Biochemist: The target is the flagellar protein FlgN from Carboxydothermus: MEEGIKELFRKEVRLLAELLVIIDEQIQNILEQKIDDFSKNLQKMAGIATEVAEVEKERYAATYGRDFSDEDAEVITALKEHARKVQEKNETLTLLLRQELSFNQFLQKNLLPEGNNSILDRQV

The starting binder is a nanobody, numbered sequentially rather than by an antibody scheme: DVQLQASGGGSVQAGGSLRLSCVASQNVSSFFIMGWYRQVPGSQRERVALITDRKIFYAGSVEGRFTISRDNAKNSIYLQMNNLKPEDSAVYYCRALGLREYWGQGTQVTVSS

How does it sit?

Structural biologist: Against the target's helices. In CDR1, Phe32 rests on target Arg10, Val13 and Arg14. CDR2 forms salt bridges to target Arg14, Glu18 and Glu51, while Leu99 and Arg100 in CDR3 reach target Glu74. All structures and effects here are model predictions, untested by experiment. The best design so far serves as the reference.

Biochemist: How is binding affected by Phe32Arg?

Structural biologist: Very negatively, by prediction, with no reliable pose. The ring lies between target Arg10 and Arg14, where another positive charge is probably repelled.

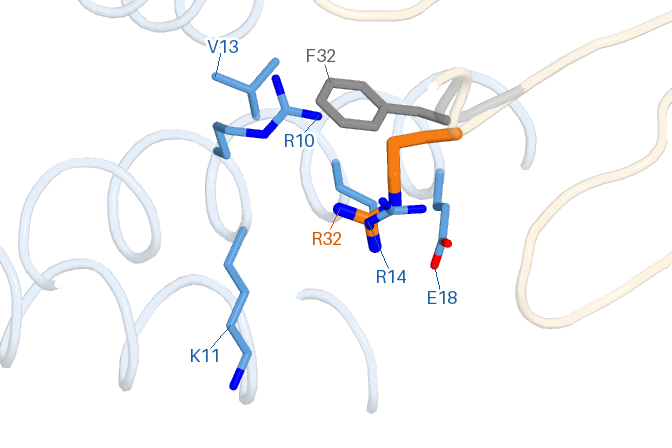
Phe32Arg overlaid on the earlier pose near target Arg10, Val13 and Arg14, with the old side chain gray, the new orange and target residues blue. Only one of the repeated predictions is pictured each time, with dashes for its possible hydrogen bonds; some don't hold up in repeat predictions, and the text doesn't count them.

Biochemist: Does the Asp53Gly/Leu97Ile variant retain less affinity than the reference?

Structural biologist: Yes, far less is predicted, and its placement is uncertain. Glycine cannot keep Asp53's salt bridge to target Arg14, whereas Leu97 in CDR3 only grazes target His82. The bridge is the likelier loss, but the swaps come together.

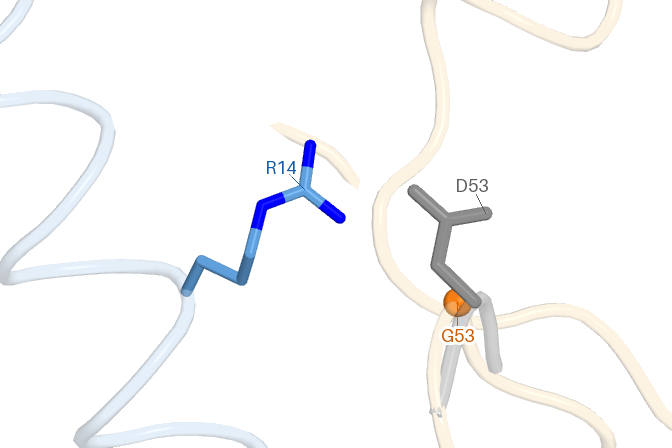
Asp53Gly overlaid on the earlier pose, beside target Arg14.

Biochemist: Would Ile33Leu hurt the binder's grip?

Structural biologist: Yes, it is expected to weaken binding. Isoleucine sits against target Ala17, while leucine merely brushes Ala17 and Val21. Branching farther from the backbone seems to fit less snugly.

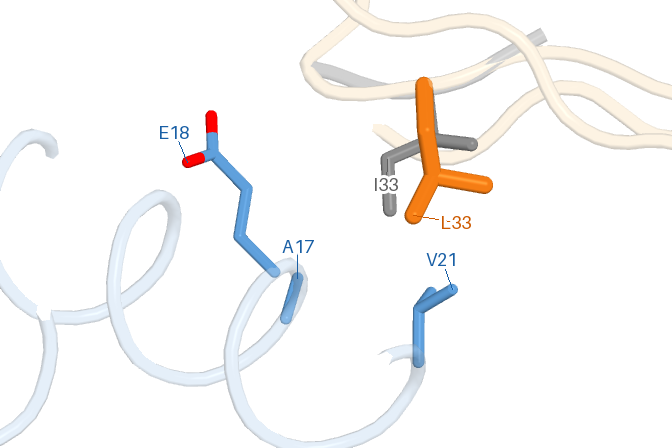
Ile33Leu with target Ala17, Glu18 and Val21.

Biochemist: Is Leu99Lys deleterious to binding?

Structural biologist: Yes, severely in the model, which finds no convincing pose. Leu99 nestles among target Val13, Glu74, Val75 and Ala78. Despite the glutamate, that patch is mostly nonpolar and probably a costly place to bury a charge.

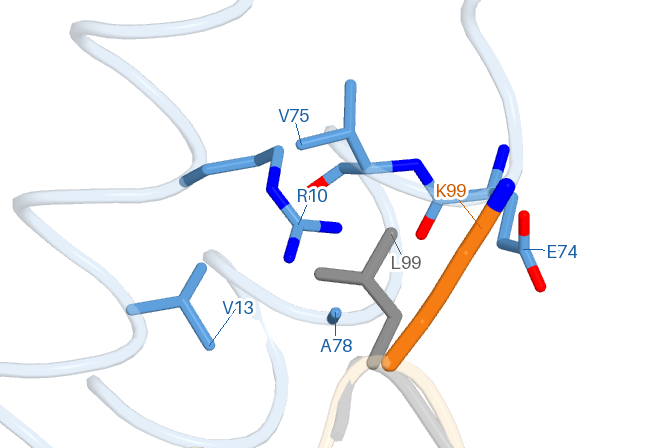
Leu99Lys overlaid on the earlier pose, with target Val13, Glu74, Val75 and Ala78.

Biochemist: After Asp53Tyr, does binding go down?

Structural biologist: Yes, predicted binding drops sharply, leaving no dependable pose. A bulky ring replaces the small, polar partner of target Arg14 and may not fit there.

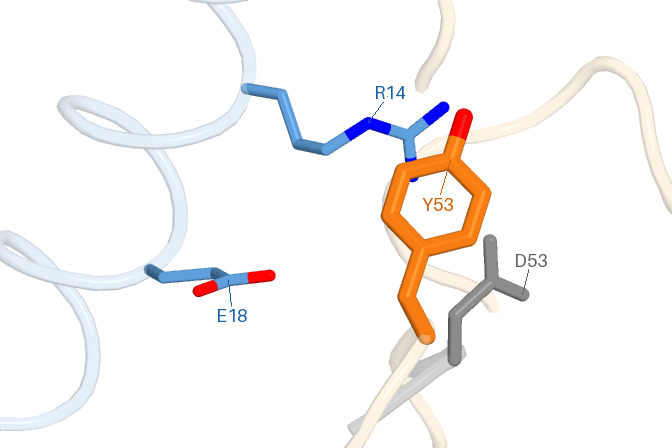
Asp53Tyr overlaid on the earlier pose, near target Arg14 and Glu18.

Biochemist: For Leu97Glu, which way does binding move?

Structural biologist: Upward: predicted binding improves. Where leucine hardly reaches target His82, glutamate hydrogen-bonds to it, plausibly a better match for a polar ring. Binder Phe57 also gains contact with target Ile22. This variant becomes the reference.

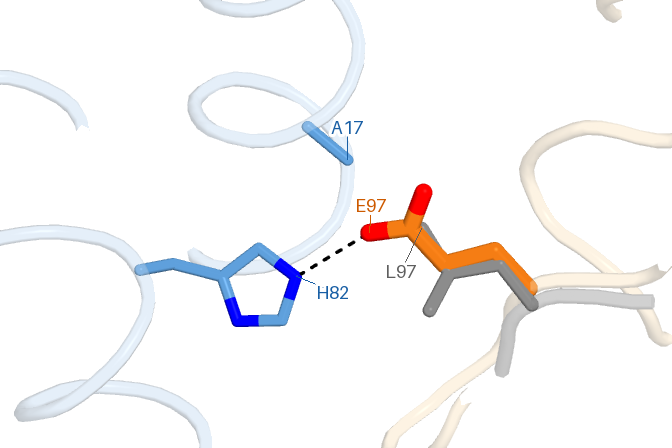
Leu97Glu with target Ala17 and His82.

Biochemist: What does Gly98Leu do to binding?

Structural biologist: It lowers predicted binding greatly. Glycine skims target His82, and leucine finds no lasting partner. CDR2 gains some contacts, but Leu99 loses target Val13, and Arg54 and Arg100 lose salt bridges to target Glu18 and Glu74. The added bulk may displace CDR3.

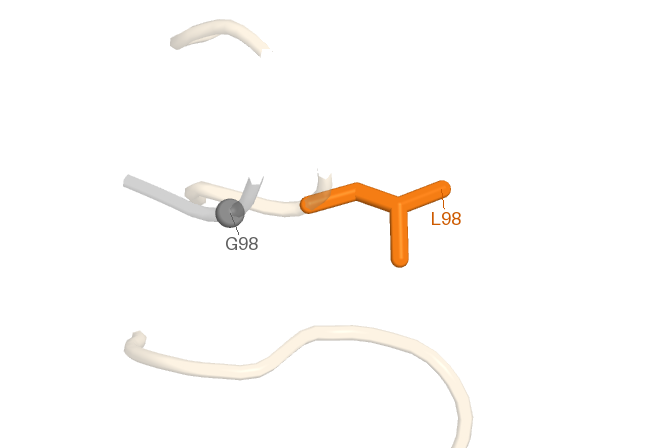
Gly98Leu, with no target residue close enough to draw.

Biochemist: Does Phe32Leu/Leu99Ile retain less affinity?

Structural biologist: Yes, much less in the prediction, with no trustworthy pose. Both positions stay hydrophobic, but both original residues touch target Val13, so shape probably matters there. I cannot apportion the loss.

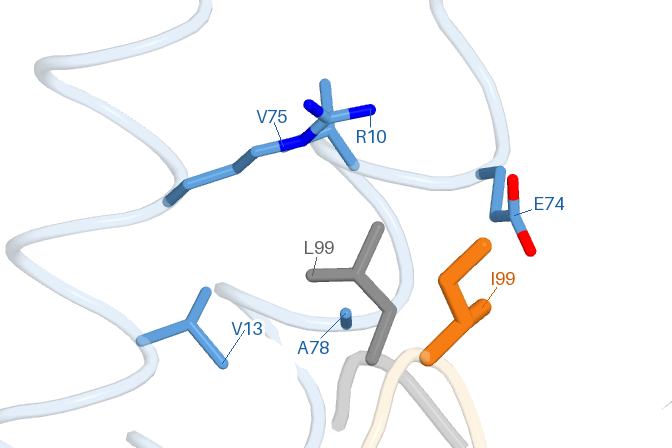
Leu99Ile overlaid on the earlier pose, with target Val13, Glu74, Val75 and Ala78.

Biochemist: Would Phe57Leu/Gly98Asp weaken the grip?

Structural biologist: No, modelled binding holds about steady. In CDR2, leucine keeps target Glu25 but gives up Val21 and Ile22, while Asp98 only grazes target Arg10. New hydrogen bonds from the CDR1 backbone to target Arg14 may compensate. The reference stays.

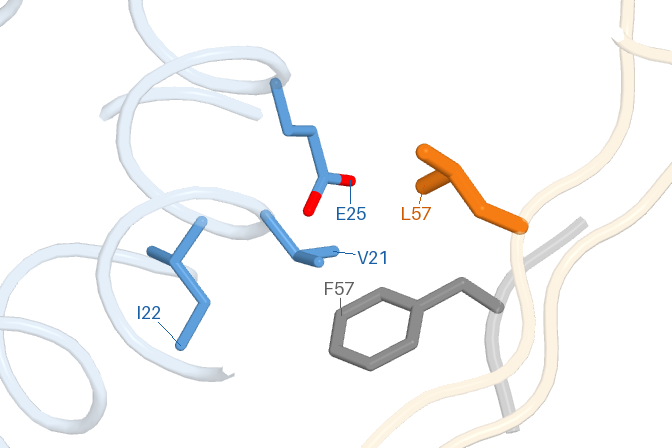
Phe57Leu with target Val21, Ile22 and Glu25.

Biochemist: Is Gly98Ala deleterious?

Structural biologist: No, it is predicted to be roughly neutral, and is not kept. The faint contact with target His82 goes, and binder Arg54 picks up target Ile48. A methyl group apparently fits where leucine's bulk does not.

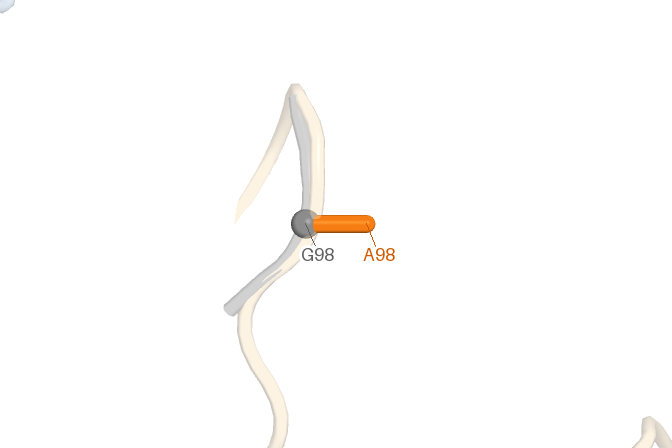
Gly98Ala, with no target residue near enough to show.

Biochemist: Does binding fall with Phe32Ile/Leu50Met?

Structural biologist: Yes, steeply in the model, and the pose is unresolved. The ring on target Arg10, Val13 and Arg14 is gone, and a more flexible chain replaces CDR2's leucine on target Val21. Either could be responsible.

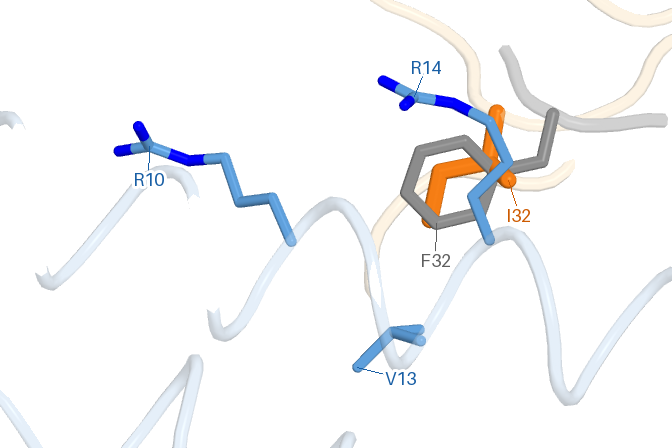
Phe32Ile with target Arg10, Val13 and Arg14.

Biochemist: In which direction does Phe57Val take binding?

Structural biologist: Upward, by prediction. Valine keeps target Glu25 but drops Val21 and Ile22, so its own contacts don't explain the gain. The binder may settle differently: Ser29 and Thr52 gain hydrogen bonds to target Arg14 and Glu18, and Phe32 reaches target Ala17, although framework Arg47 loses its bridge to target Asp24. This is the new reference.

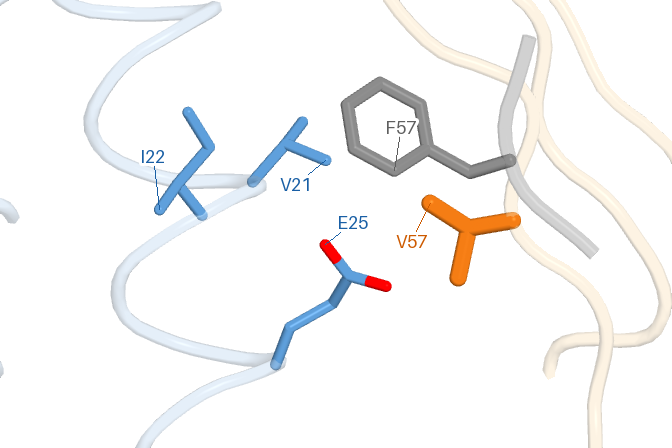
Phe57Val with target Val21, Ile22 and Glu25.

Biochemist: How does Arg54Tyr affect binding?

Structural biologist: Negatively, the model says. Arginine lies along target Glu18 and Ile48 and pairs with Glu51. Tyrosine keeps Glu18 and adds a backbone hydrogen bond with target Lys44, which apparently cannot make up for the lost salt bridge and packing.

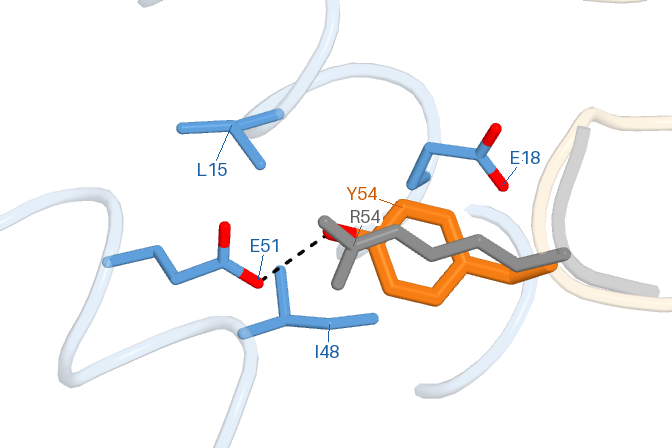
Arg54Tyr with target Leu15, Glu18, Ile48 and Glu51.

Biochemist: Does Ile33Lys/Val57His hold less affinity than the reference?

Structural biologist: Yes, far less is expected, and no firm pose emerges. Lysine brings a charge to nonpolar target Ala17 and Val21, and histidine puts a ring back beside target Glu25. I suspect the lysine, but neither swap is isolated.

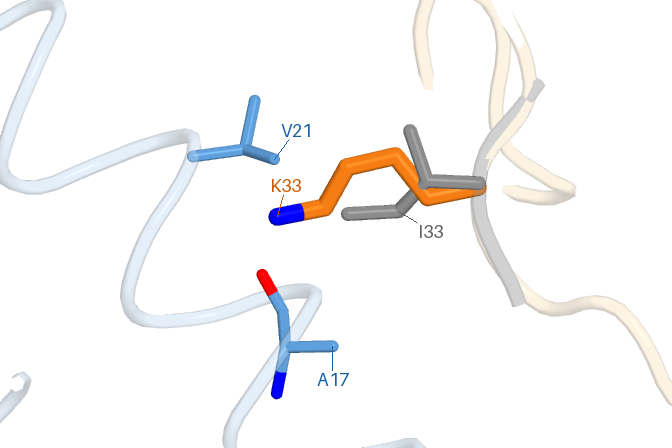
Ile33Lys overlaid on the earlier pose, with target Ala17 and Val21.

Biochemist: Would Ile33Val/Lys55Leu hurt the grip?

Structural biologist: No, it is predicted to improve it. Valine preserves the contacts with target Ala17 and Val21. Lys55 pairs with target Glu25 but sits near the like-charged Lys44; leucine removes that repulsion and lies against target Glu18, Val21, Ile22 and Lys44. Binder Arg47 now bridges to Glu25. The swaps share the credit and both enter the reference.

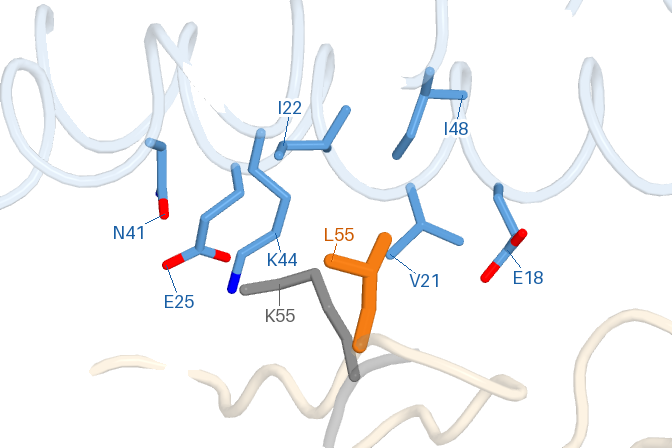
Lys55Leu with target Glu18, Val21, Ile22, Glu25 and Lys44.

Biochemist: Is Asp53Gln detrimental?

Structural biologist: No, computed binding is about unchanged. Glutamine trades the salt bridge for a hydrogen bond and packing with target Arg14, though CDR1 loses its backbone bonds to that residue. A polar partner seems sufficient, charged or not. The reference keeps aspartate.

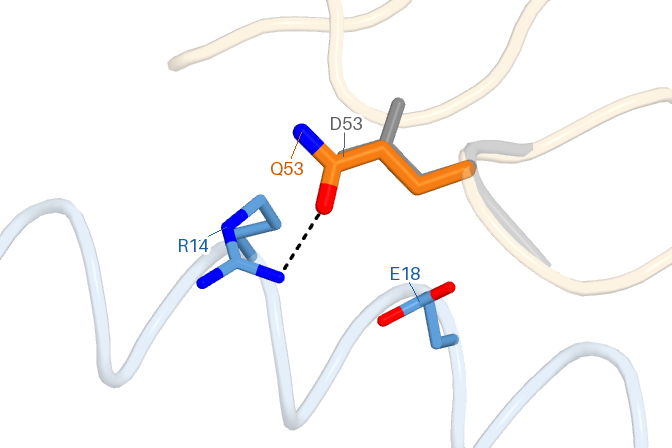
Asp53Gln with target Arg14 and Glu18.

Biochemist: After Thr52Ile/Val57Tyr, does binding decline?

Structural biologist: Yes, heavily by prediction, with no credible pose. Isoleucine lacks the hydroxyl that threonine offers target Glu18, and tyrosine may crowd target Val21 and Glu25, where valine sits. Their effects cannot be separated.

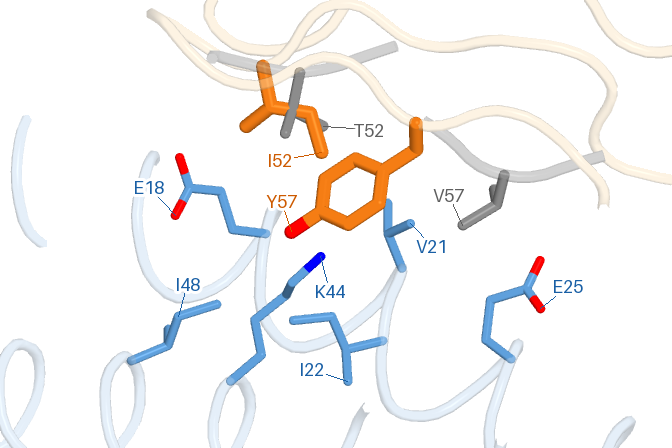
Thr52Ile/Val57Tyr with target Glu18, Val21, Ile22 and Glu25.

Biochemist: Which way does binding go with Phe32Leu/Arg100Phe?

Structural biologist: Far downward in the model. Leu32 still touches target Val13, Arg14 and Ala17, and Phe100 rests on target Glu74, which arginine now scarcely reaches. Yet binder Val33 loses target Ala17 and Leu99 loses target Val13, suggesting a looser fit.

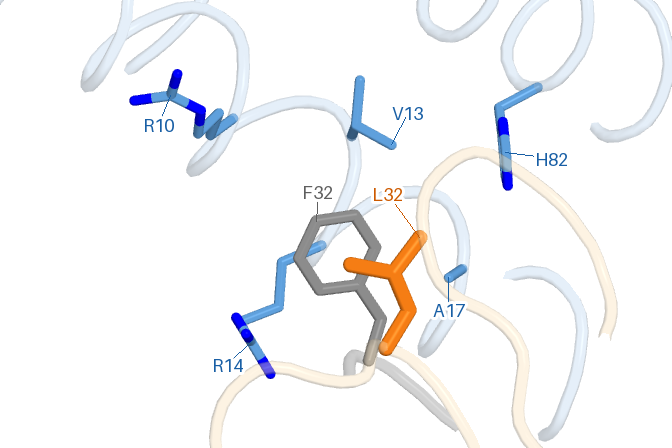
Phe32Leu with target Arg10, Val13, Arg14 and Ala17.

Biochemist: And how is binding affected by Phe32Leu alone?

Structural biologist: Very negatively, as predicted by the model. Leucine keeps target Arg14 and Ala17 but not Val13, while binder Leu99 also loses Val13 and Leu55 loses target Ile22. This swap suffices for a large loss, perhaps because the broad ring seats the neighboring loops too.

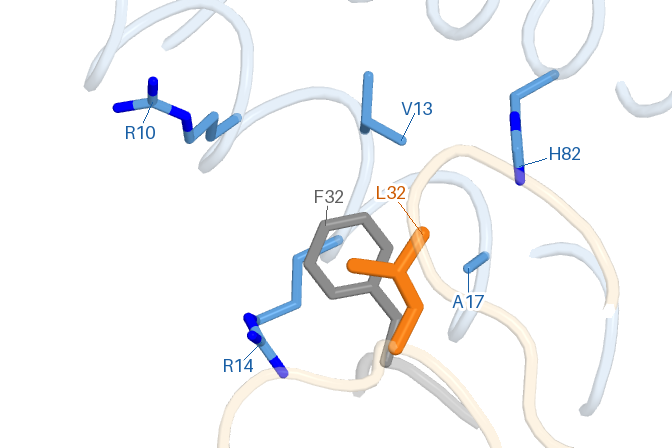
Phe32Leu as a single swap, with target Val13, Arg14 and Ala17.

Biochemist: Which design is best overall?

Structural biologist: The one carrying Ile33Val/Lys55Leu/Phe57Val/Leu97Glu, with a confidently modelled interface and far better predicted binding than the start: DVQLQASGGGSVQAGGSLRLSCVASQNVSSFFVMGWYRQVPGSQRERVALITDRLIVYAGSVEGRFTISRDNAKNSIYLQMNNLKPEDSAVYYCRAEGLREYWGQGTQVTVSS

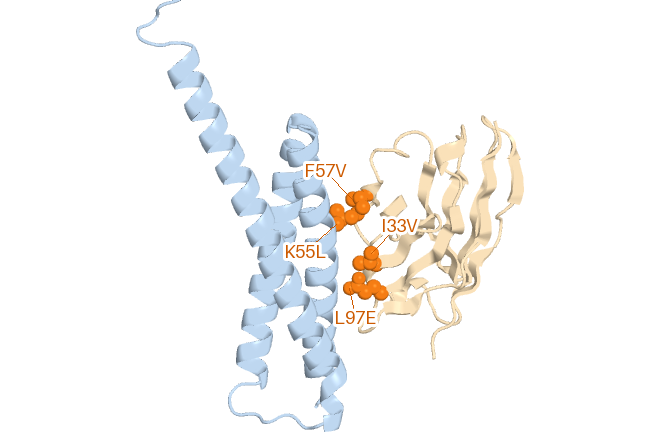
The final complex, with the target pale blue, the binder pale orange and side chains that differ from the start as orange spheres.

Biochemist: So what does this target want from a binder?

Structural biologist: The predictions favor Phe32 and Leu99 as hydrophobic anchors around target Val13, with a beta-branched residue at 33 against target Ala17 and Val21. They favor polar partners for the target's charged and polar groups: aspartate or glutamine at 53 for Arg14, Thr52 for Glu18, Arg54 for Glu18 and Glu51, and Glu97 for His82. Near target Val21 and Ile22, they prefer compact Val57 and nonpolar Leu55, the latter seen only alongside Val33.

They argue against replacing the ring at 32, putting positive charge at 32 or 99, using leucine at 33 or tyrosine at 53 or 54, and adding leucine's bulk at 98.